# Changing a minibinder against a Limimaricola metal-binding protein

The target is a metal-binding protein from Limimaricola, or possibly one domain of it: MDCITICATCAAPGEAPEGAVLAEALREGLSDGVVVRLVDCLNVCHSPVALSIRGAGKTAYLFAGVDPATQAAEIRKLADLYAEAPGGEITDARPLGRLRHGLIGRIPAG

The starting design is a 78-residue minibinder: SNEPTAIFMESEKLYEKNREFIDRLIEEYREQGYEVYVVVVGDDWESASWDKETRTFTYSYNGKTYRLNPDQTIERIN

Folding the sequences together gives this model.
Amino acid sequence: MDCITICATCAAPGEAPEGAVLAEALREGLSDGVVVRLVDCLNVCHSPVALSIRGAGKTAYLFAGVDPATQAAEIRKLADLYAEAPGGEITDARPLGRLRHGLIGRIPAG
Amino acid sequence: SNEPTAIFMESEKLYEKNREFIDRLIEEYREQGYEVYVVVVGDDWESASWDKETRTFTYSYNGKTYRLNPDQTIERIN
């Protein structure tokens, strides 16, 4: 079971949070092995929307700046690549398009 | 390995915009006992892989490949 976690509370200064909008955009198009959850993040990110993907025994990936209006398809591609990759390790990121601009970090399984 | 690893790999633009946030995340992982690697790359990174045996992180963008070593040194390998 892979989990996409979306920060429900991060927002650009003066703007409303858009994490729930991204979660709604992802209601369809993900495989049955993927769940989406919203969390209240205590750490404020200045590049909303913040998102992570992880699974048991797999590398975790952290992203910021995900645009709910234009990047839901790239998140679905991320989920597909992540499910197919051994240990969740995505070694070729070019299929992710502009999502690469938002990578913050990765946590190898260990 | 008993030592968990976190690799913060972000674009220069993203890091500058979120410096306080990312620096705070880095510190939180260090406080939790992670071995933390930090590297700033271009926006369109192409590939990345972690080698658990050597504890090195290899990444590429713009046709150039780099290795980040445990002592935090970075070397270009192509």
């Amino acid at each position: 079971m892979d989990c996409i976690t979306i920060c429900a509370t991060c927002a650009a200064p003066g703007e409303a949070p858009e994490g729930a909008v991204l979660a709604e955009a992802l209601r369809e198009g993900l495989s049955d092995g993927v769940v989406v959850r919203l969390v209240d993040c205590l750490n404020v990110c200045h590049s909303p929307v913040a998102l992570s993907i992880r699974g048991a025994g797999k590398t975790a990936y952290l992203f910021a700046g995900v645009d709910p209006a234009t990047q839901a398809a790239e998140i679905r591609k991320l989920a597909d690549l992540y499910a197919e990759a051994p240990g969740g390790e995505i070694t070729d990121a070019r299929p992710l398009g502009r999502l690469r601009h938002g990578l913050i970090g990765r946590i190898p399984a260990g | 390995s008993n030592e968990p690893t976190a690799i913060f790999m972000e674009s220069e633009k993203l890091y500058e915009k979120n410096r306080e946030f990312i620096d705070r995340l880095i510190e939180e992982y260090r406080e939790q006992g992670y071995e933390v690697y930090v590297v700033v790359v271009g926006d369109d990174w192409e590939s990345a892989s972690w080698d658990k045996e050597t504890r090195t992180f290899t990444y590429s963008y713009n046709g150039k490949t780099y290795r980040l070593n445990p002592d935090q040194t970075i070397e270009r390998i192509n």

The site centers on a target strand, I104 to I107, which forms backbone hydrogen bonds with binder I7 and M9. Binder E46 and A48 pair similarly with the target loop holding T91 and A93. The binder's first helix lies against target residues 43 to 47, and a binder loop meets target R100 and H101. All structures and binding effects here are computed predictions, not measurements.

## Variant 1

Changing F to V at position 8 and S to R at position 49 lowers predicted affinity. In the binder's first strand, F8 rests against target I104, whereas V8 pairs with the backbone of target R106 and touches P108. Binder R49 reaches target T91. The binder shifts, and its N18 loses hydrogen bonds to the target backbone, suggesting that the new strand alignment fits less well.

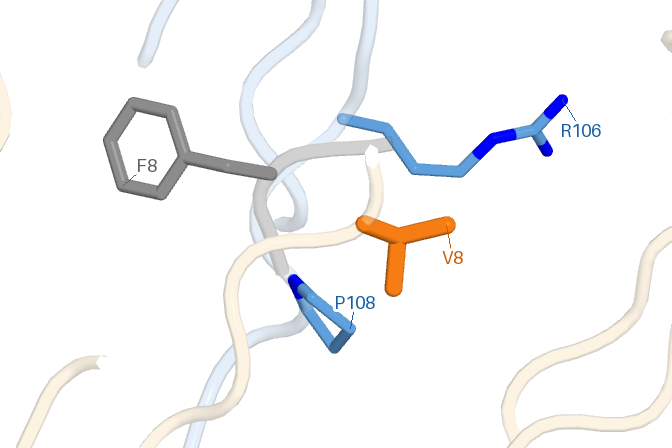
F to V at position 8 near target R106 and P108, with the old binder overlaid on the new pose (old side chain gray, new orange, target blue). Here and below, any dashes link polar atoms that lie close in one sampled model; some don't hold up in repeat predictions, and the text doesn't count them.

## Variant 2

With F to I at position 8 and R to L at position 24, the design is expected to be a much weaker binder. It cannot be placed reliably on the target. Isoleucine may be a poor substitute for the ring against target I104, although the change at helix position 24, which has no steady contact beforehand, could also contribute.

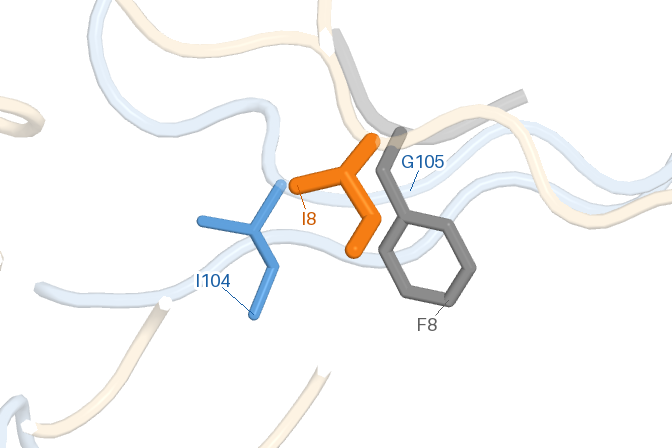
F to I at position 8, with target I104 and G105.

## Variant 3

Predicted affinity is lower with E to D at position 28 and A to M at position 48. Binder M48 keeps the backbone bond to target T91 and adds packing against Y61, L103 and R106, while position 28 loses only a marginal contact. However, binder T5, I7 and F21 lose packing against target P108, R106 and V44, respectively. Making room for methionine may loosen the interface elsewhere.

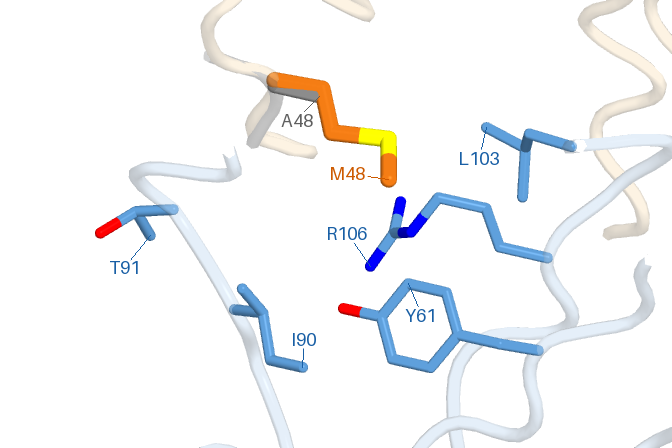
A to M at position 48 among target Y61, T91, L103 and R106.

## Variant 4

T to M at position 5 and I to V at position 7 give much lower predicted affinity. Both original residues sit in the first strand against target P108, and binder I7 also lies along target R106. No dependable binding arrangement emerges for the variant. This patch may be sensitive to side-chain size, but either change could be responsible.

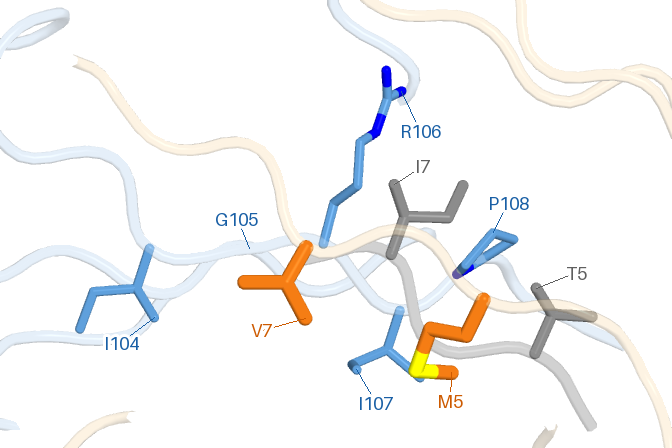
T to M at position 5 and I to V at position 7, overlaid on the earlier pose beside target I104 to P108.

## Variant 5

Combining L to F at position 14 with E to D at position 46 is expected to make a much stronger binder. In the binder's helix, L14 touches target G102, while F14 also reaches S47, A64 and I104. Binder D46 keeps the glutamate's contacts with target A93 and R94. Binder S11 and D43 gain contacts with target H101, though binder N18 loses its bonds to the target backbone.

The broad ring plausibly fills space that leucine leaves open, but neither change is tested alone. Both are carried forward in the best design so far.

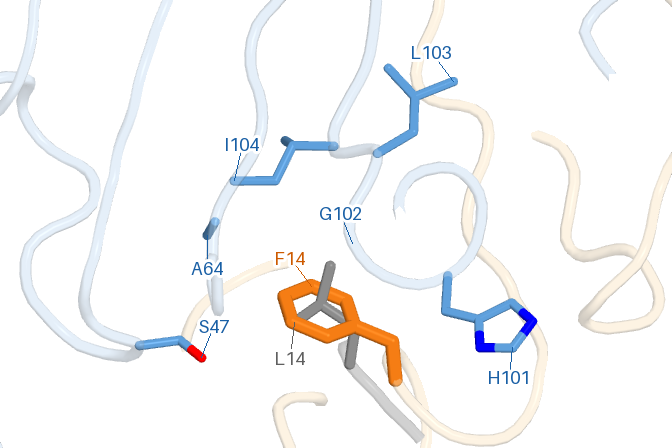
L to F at position 14 among target S47, A64, G102 and I104.

## Variant 6

Relative to that design, D to E at position 46 and A to G at position 48 make predicted affinity much lower. Position 46 keeps its contacts, but position 48 trades backbone pairing with target T91 for a hydrogen bond to R106. Glycine is flexible and generally a poor strand former, so it may destabilize the binder's third strand.

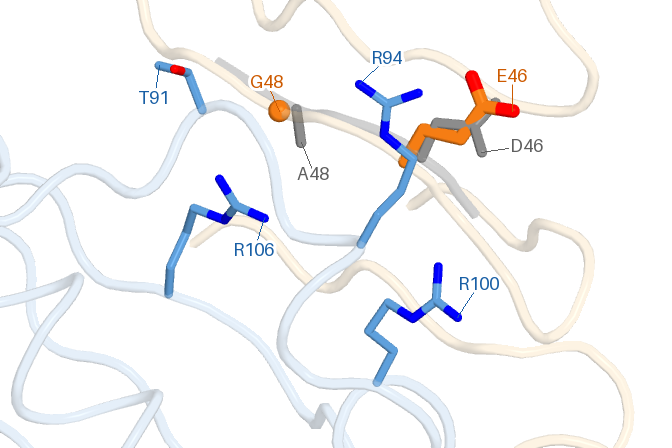
D to E at position 46 and A to G at position 48, with target T91, R94, R100 and R106.

## Variant 7

A much weaker binder is expected from F to T at position 21 and D to W at position 46. On the helix, T21 still touches target V44 but no longer H46. Binder W46 gains no new partners for its bulk, and binder M9 loses its backbone bond to target I104. Either change may be disturbing the central strand pairing indirectly.

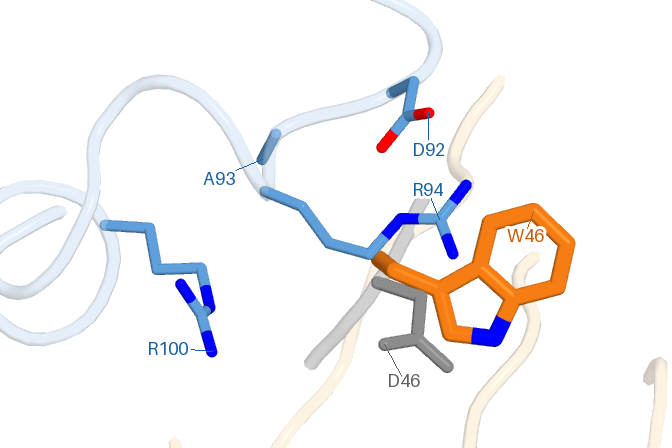
D to W at position 46 near target A93, R94 and R100.

## Variant 8

E to T at position 10 and F to N at position 21 sharply lower predicted affinity. In the best design so far, binder E10 lies against target I104, and binder F21 covers target V44 and H46. The variant's placement is uncertain. Small, polar asparagine probably cannot replace the ring's packing, though the effect of position 10 cannot be separated out.

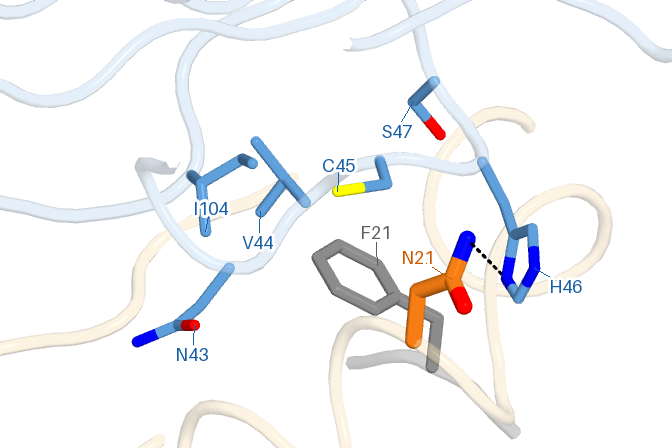
F to N at position 21 beside target N43 to S47 and I104.

## Variant 9

The variant with S to H at position 47 and F to D at position 57 is expected to bind much more weakly. Binder S47 only grazes the target's T91 to A93 loop, while binder F57 rests against target R106. Aspartate might seem a natural partner for arginine, yet no reliable complex is predicted. The ring may be needed for packing or for the binder's own fold.

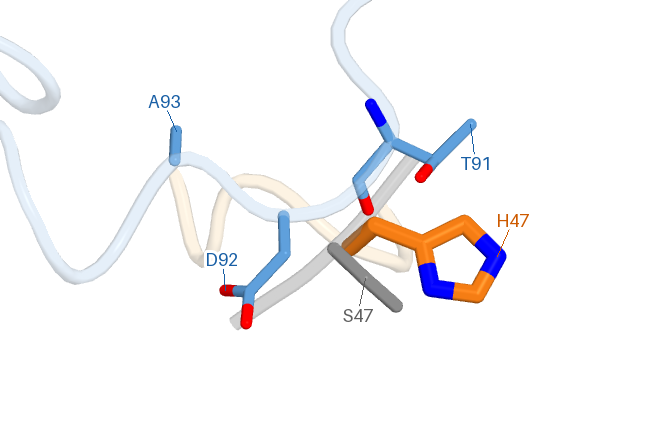
S to H at position 47 beside target T91, D92 and A93.

## Variant 10

Predicted affinity is much lower after Y to V at position 34 and S to K at position 49. Binder Y34, in a loop, touches target I107, and binder S49 has only faint contact with target E89, T91 and R106. Losing the tyrosine's broad surface may matter, but the new contacts are too uncertain to settle the cause.

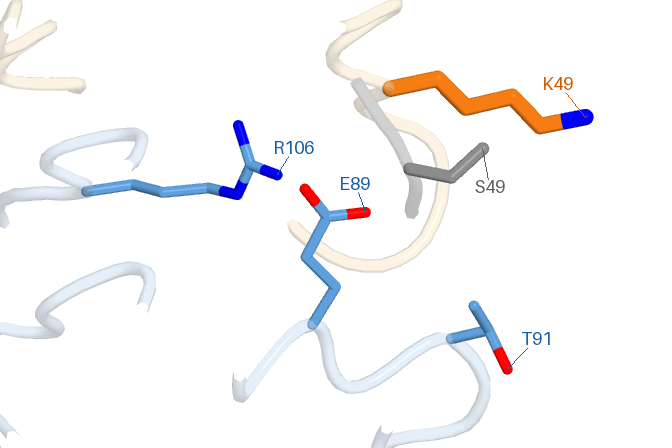
S to K at position 49 near target E89, T91 and R106.

## Variant 11

Changing F to P at position 8 and D to G at position 44 is expected to give a far weaker binder. Proline removes the aromatic ring against target I104 and tends to disrupt strands. Glycine removes the carboxylate that forms a salt bridge with target R100 and a hydrogen bond with H101. Either loss could explain why the variant finds no convincing position on the target.

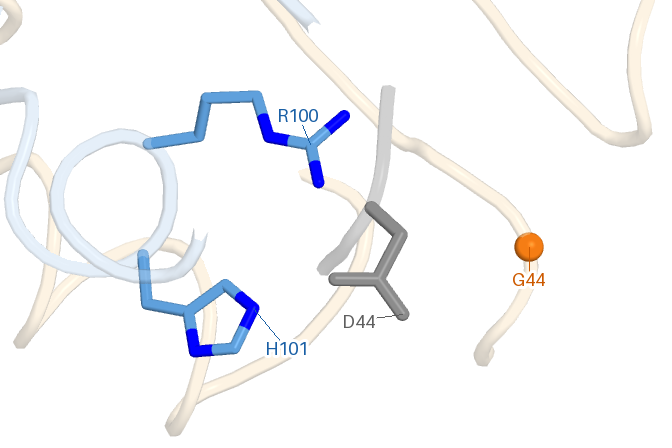
D to G at position 44, overlaid on the earlier pose beside target R100 and H101.

## Variant 12

With E to H at position 10 and D to E at position 43, predicted affinity is higher. Binder H10 only brushes target I104, which E10 packs against. Binder E43 stays against target H101 but lacks the backbone hydrogen bond of D43. Elsewhere, binder F21 gains packing with target C45 and I104, while binder S11 and F14 lose some contacts.

These mixed shifts do not clearly explain the gain. The variant becomes the best design so far, and both changes are kept.

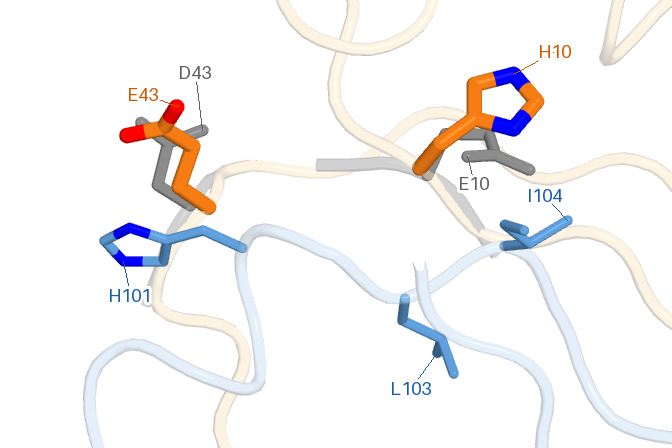
E to H at position 10 and D to E at position 43, with target H101, L103 and I104.

## Variant 13

Against this updated design, D to T at position 44 and S to K at position 49 give much lower predicted affinity. Binder T44 still touches target R100 and H101, but without the aspartate's salt bridge and hydrogen bonds. Binder K49 and D46 form new salt bridges with target E89 and R100, respectively. These apparently fail to compensate, and the lysine may carry a cost of its own.

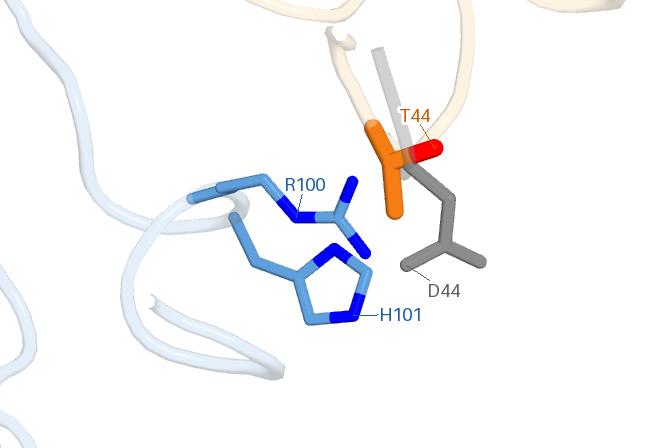
D to T at position 44 beside target R100 and H101.

## Variant 14

D to E at position 44 and D to V at position 46 are expected to weaken binding greatly. Binder E44 keeps the negative charge but loses target R100 and hardly reaches H101. Binder V46 gives up pairing with target A93 for a bond to R106, and the first strand loses packing too. Reach may matter as well as charge at position 44, although valine could also drive the rearrangement.

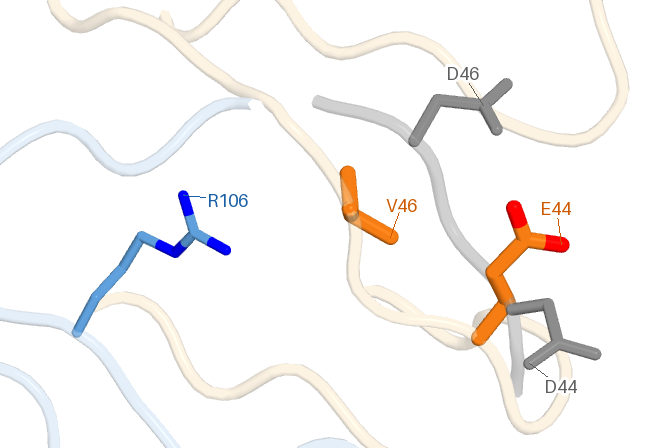
D to E at position 44 and D to V at position 46, with target R106 and the old binder overlaid on the new pose.

## Variant 15

Predicted affinity falls steeply with Y to G at position 29 and D to T at position 46. Binder T46 preserves the contacts with target A93 and R94. Binder G29 loses the tyrosine's contact with target I107, which binder Y34 now touches. Since glycine both removes packing surface and tends to destabilize helices, position 29 is the likelier cause.

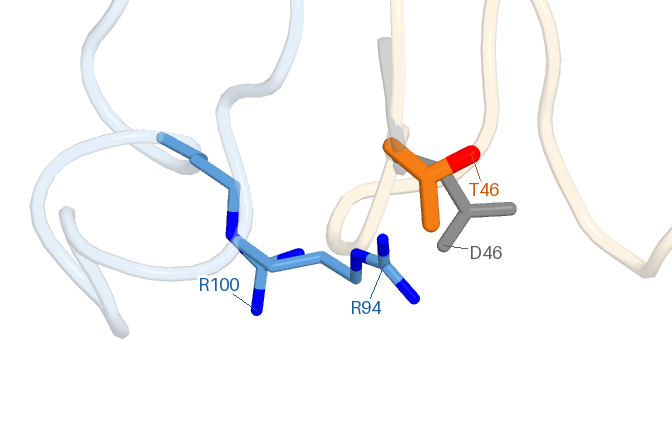
D to T at position 46 near target R94 and R100.

## Variant 16

D to N at position 44 and F to I at position 57 yield what is expected to be a much weaker binder. Asparagine resembles aspartate in shape but cannot form its salt bridge with target R100. Isoleucine lacks the flat face that phenylalanine offers target R106. Both losses are plausible causes, and there is no trustworthy model of the complex to distinguish them.

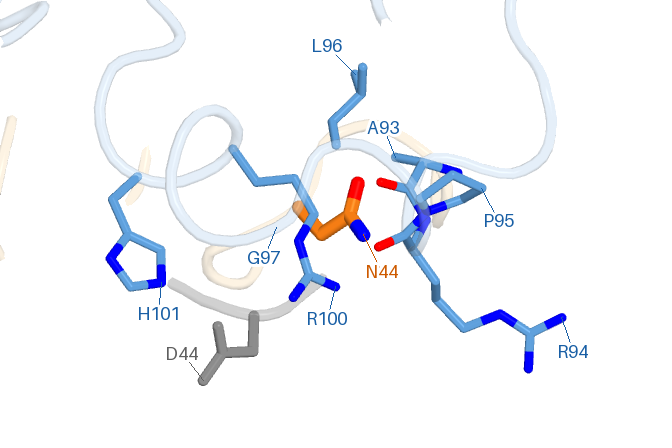
D to N at position 44, overlaid on the earlier pose near target R94, R100 and H101.

## Variant 17

E to D at position 43 and D to E at position 46 leave predicted affinity about the same. Position 43 still touches target H101, and position 46 still meets target A93 and R94. Both positions seem to accept either acid, unless the effects cancel. This hints that F14 and H10 matter more in the earlier gains. The best design so far stays unchanged.

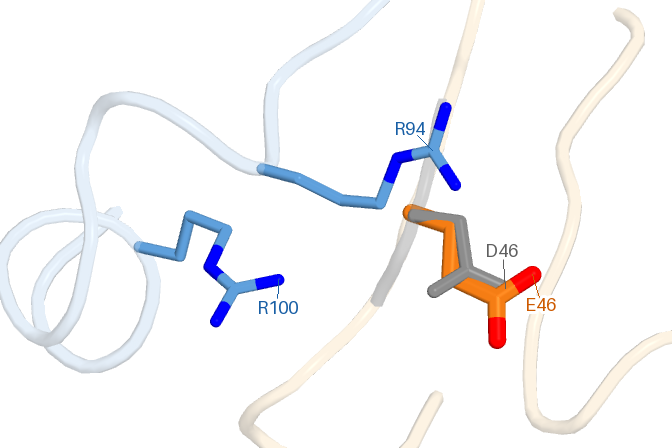
D to E at position 46 near target R94 and R100.

## Variant 18

With I to D at position 7 and S to K at position 47, predicted affinity is much lower. Binder I7 pairs with the backbone of target R106 and packs against R106 and P108, whereas binder S47 makes little contact. The variant has no well-defined placement. Aspartate, charged and poorly suited to strands, probably undermines this packing, though lysine may contribute.

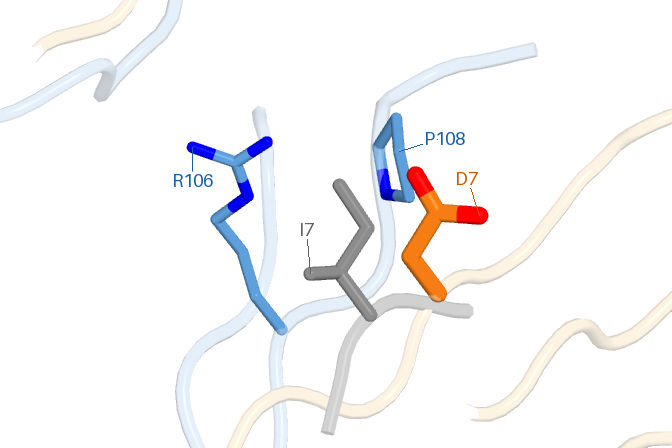
I to D at position 7 beside target R106 and P108.

## What this target wants from a binder

The best design overall is variant 12: SNEPTAIFMHSEKFYEKNREFIDRLIEEYREQGYEVYVVVVGEDWDSASWDKETRTFTYSYNGKTYRLNPDQTIERIN

It carries H10, F14, E43 and D46. Its interface is modelled with confidence, and it is expected to be a much stronger binder than the starting design.

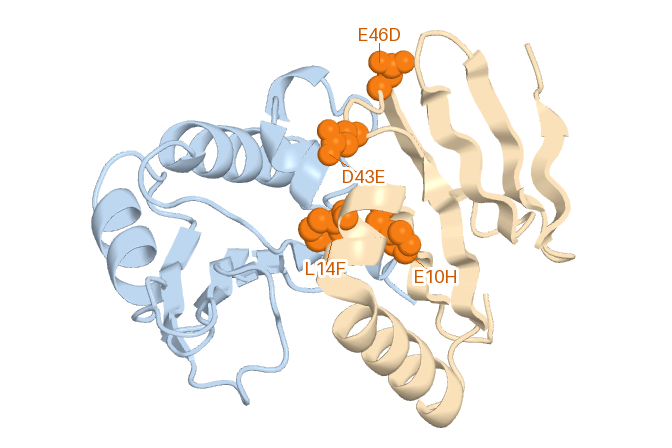
The final complex, with the target pale blue, the binder pale orange and the side chains that differ from the start as orange spheres.

The predictions favor backbone pairing supported by hydrophobic packing. Binder I7, F8 and M9 line the target from L103 to P108, while an acid at position 46 and alanine at position 48 pair with target A93 and T91. Aromatic side chains are favored around these strands: binder F14 by target A64 and I104, F21 by target V44, Y29 by target I107 and F57 by target R106. In the binder's loop, aspartate is favored at position 44 for target R100 and H101, next to W45, which also grips R100 but is never varied.

The predictions disfavor variants that remove these rings, replace D44, put glycine or proline in the pairing strands, or add bulk at position 48. New contacts alone do not ensure higher predicted affinity. Because every variant combines two changes, each preference for a single position remains an inference.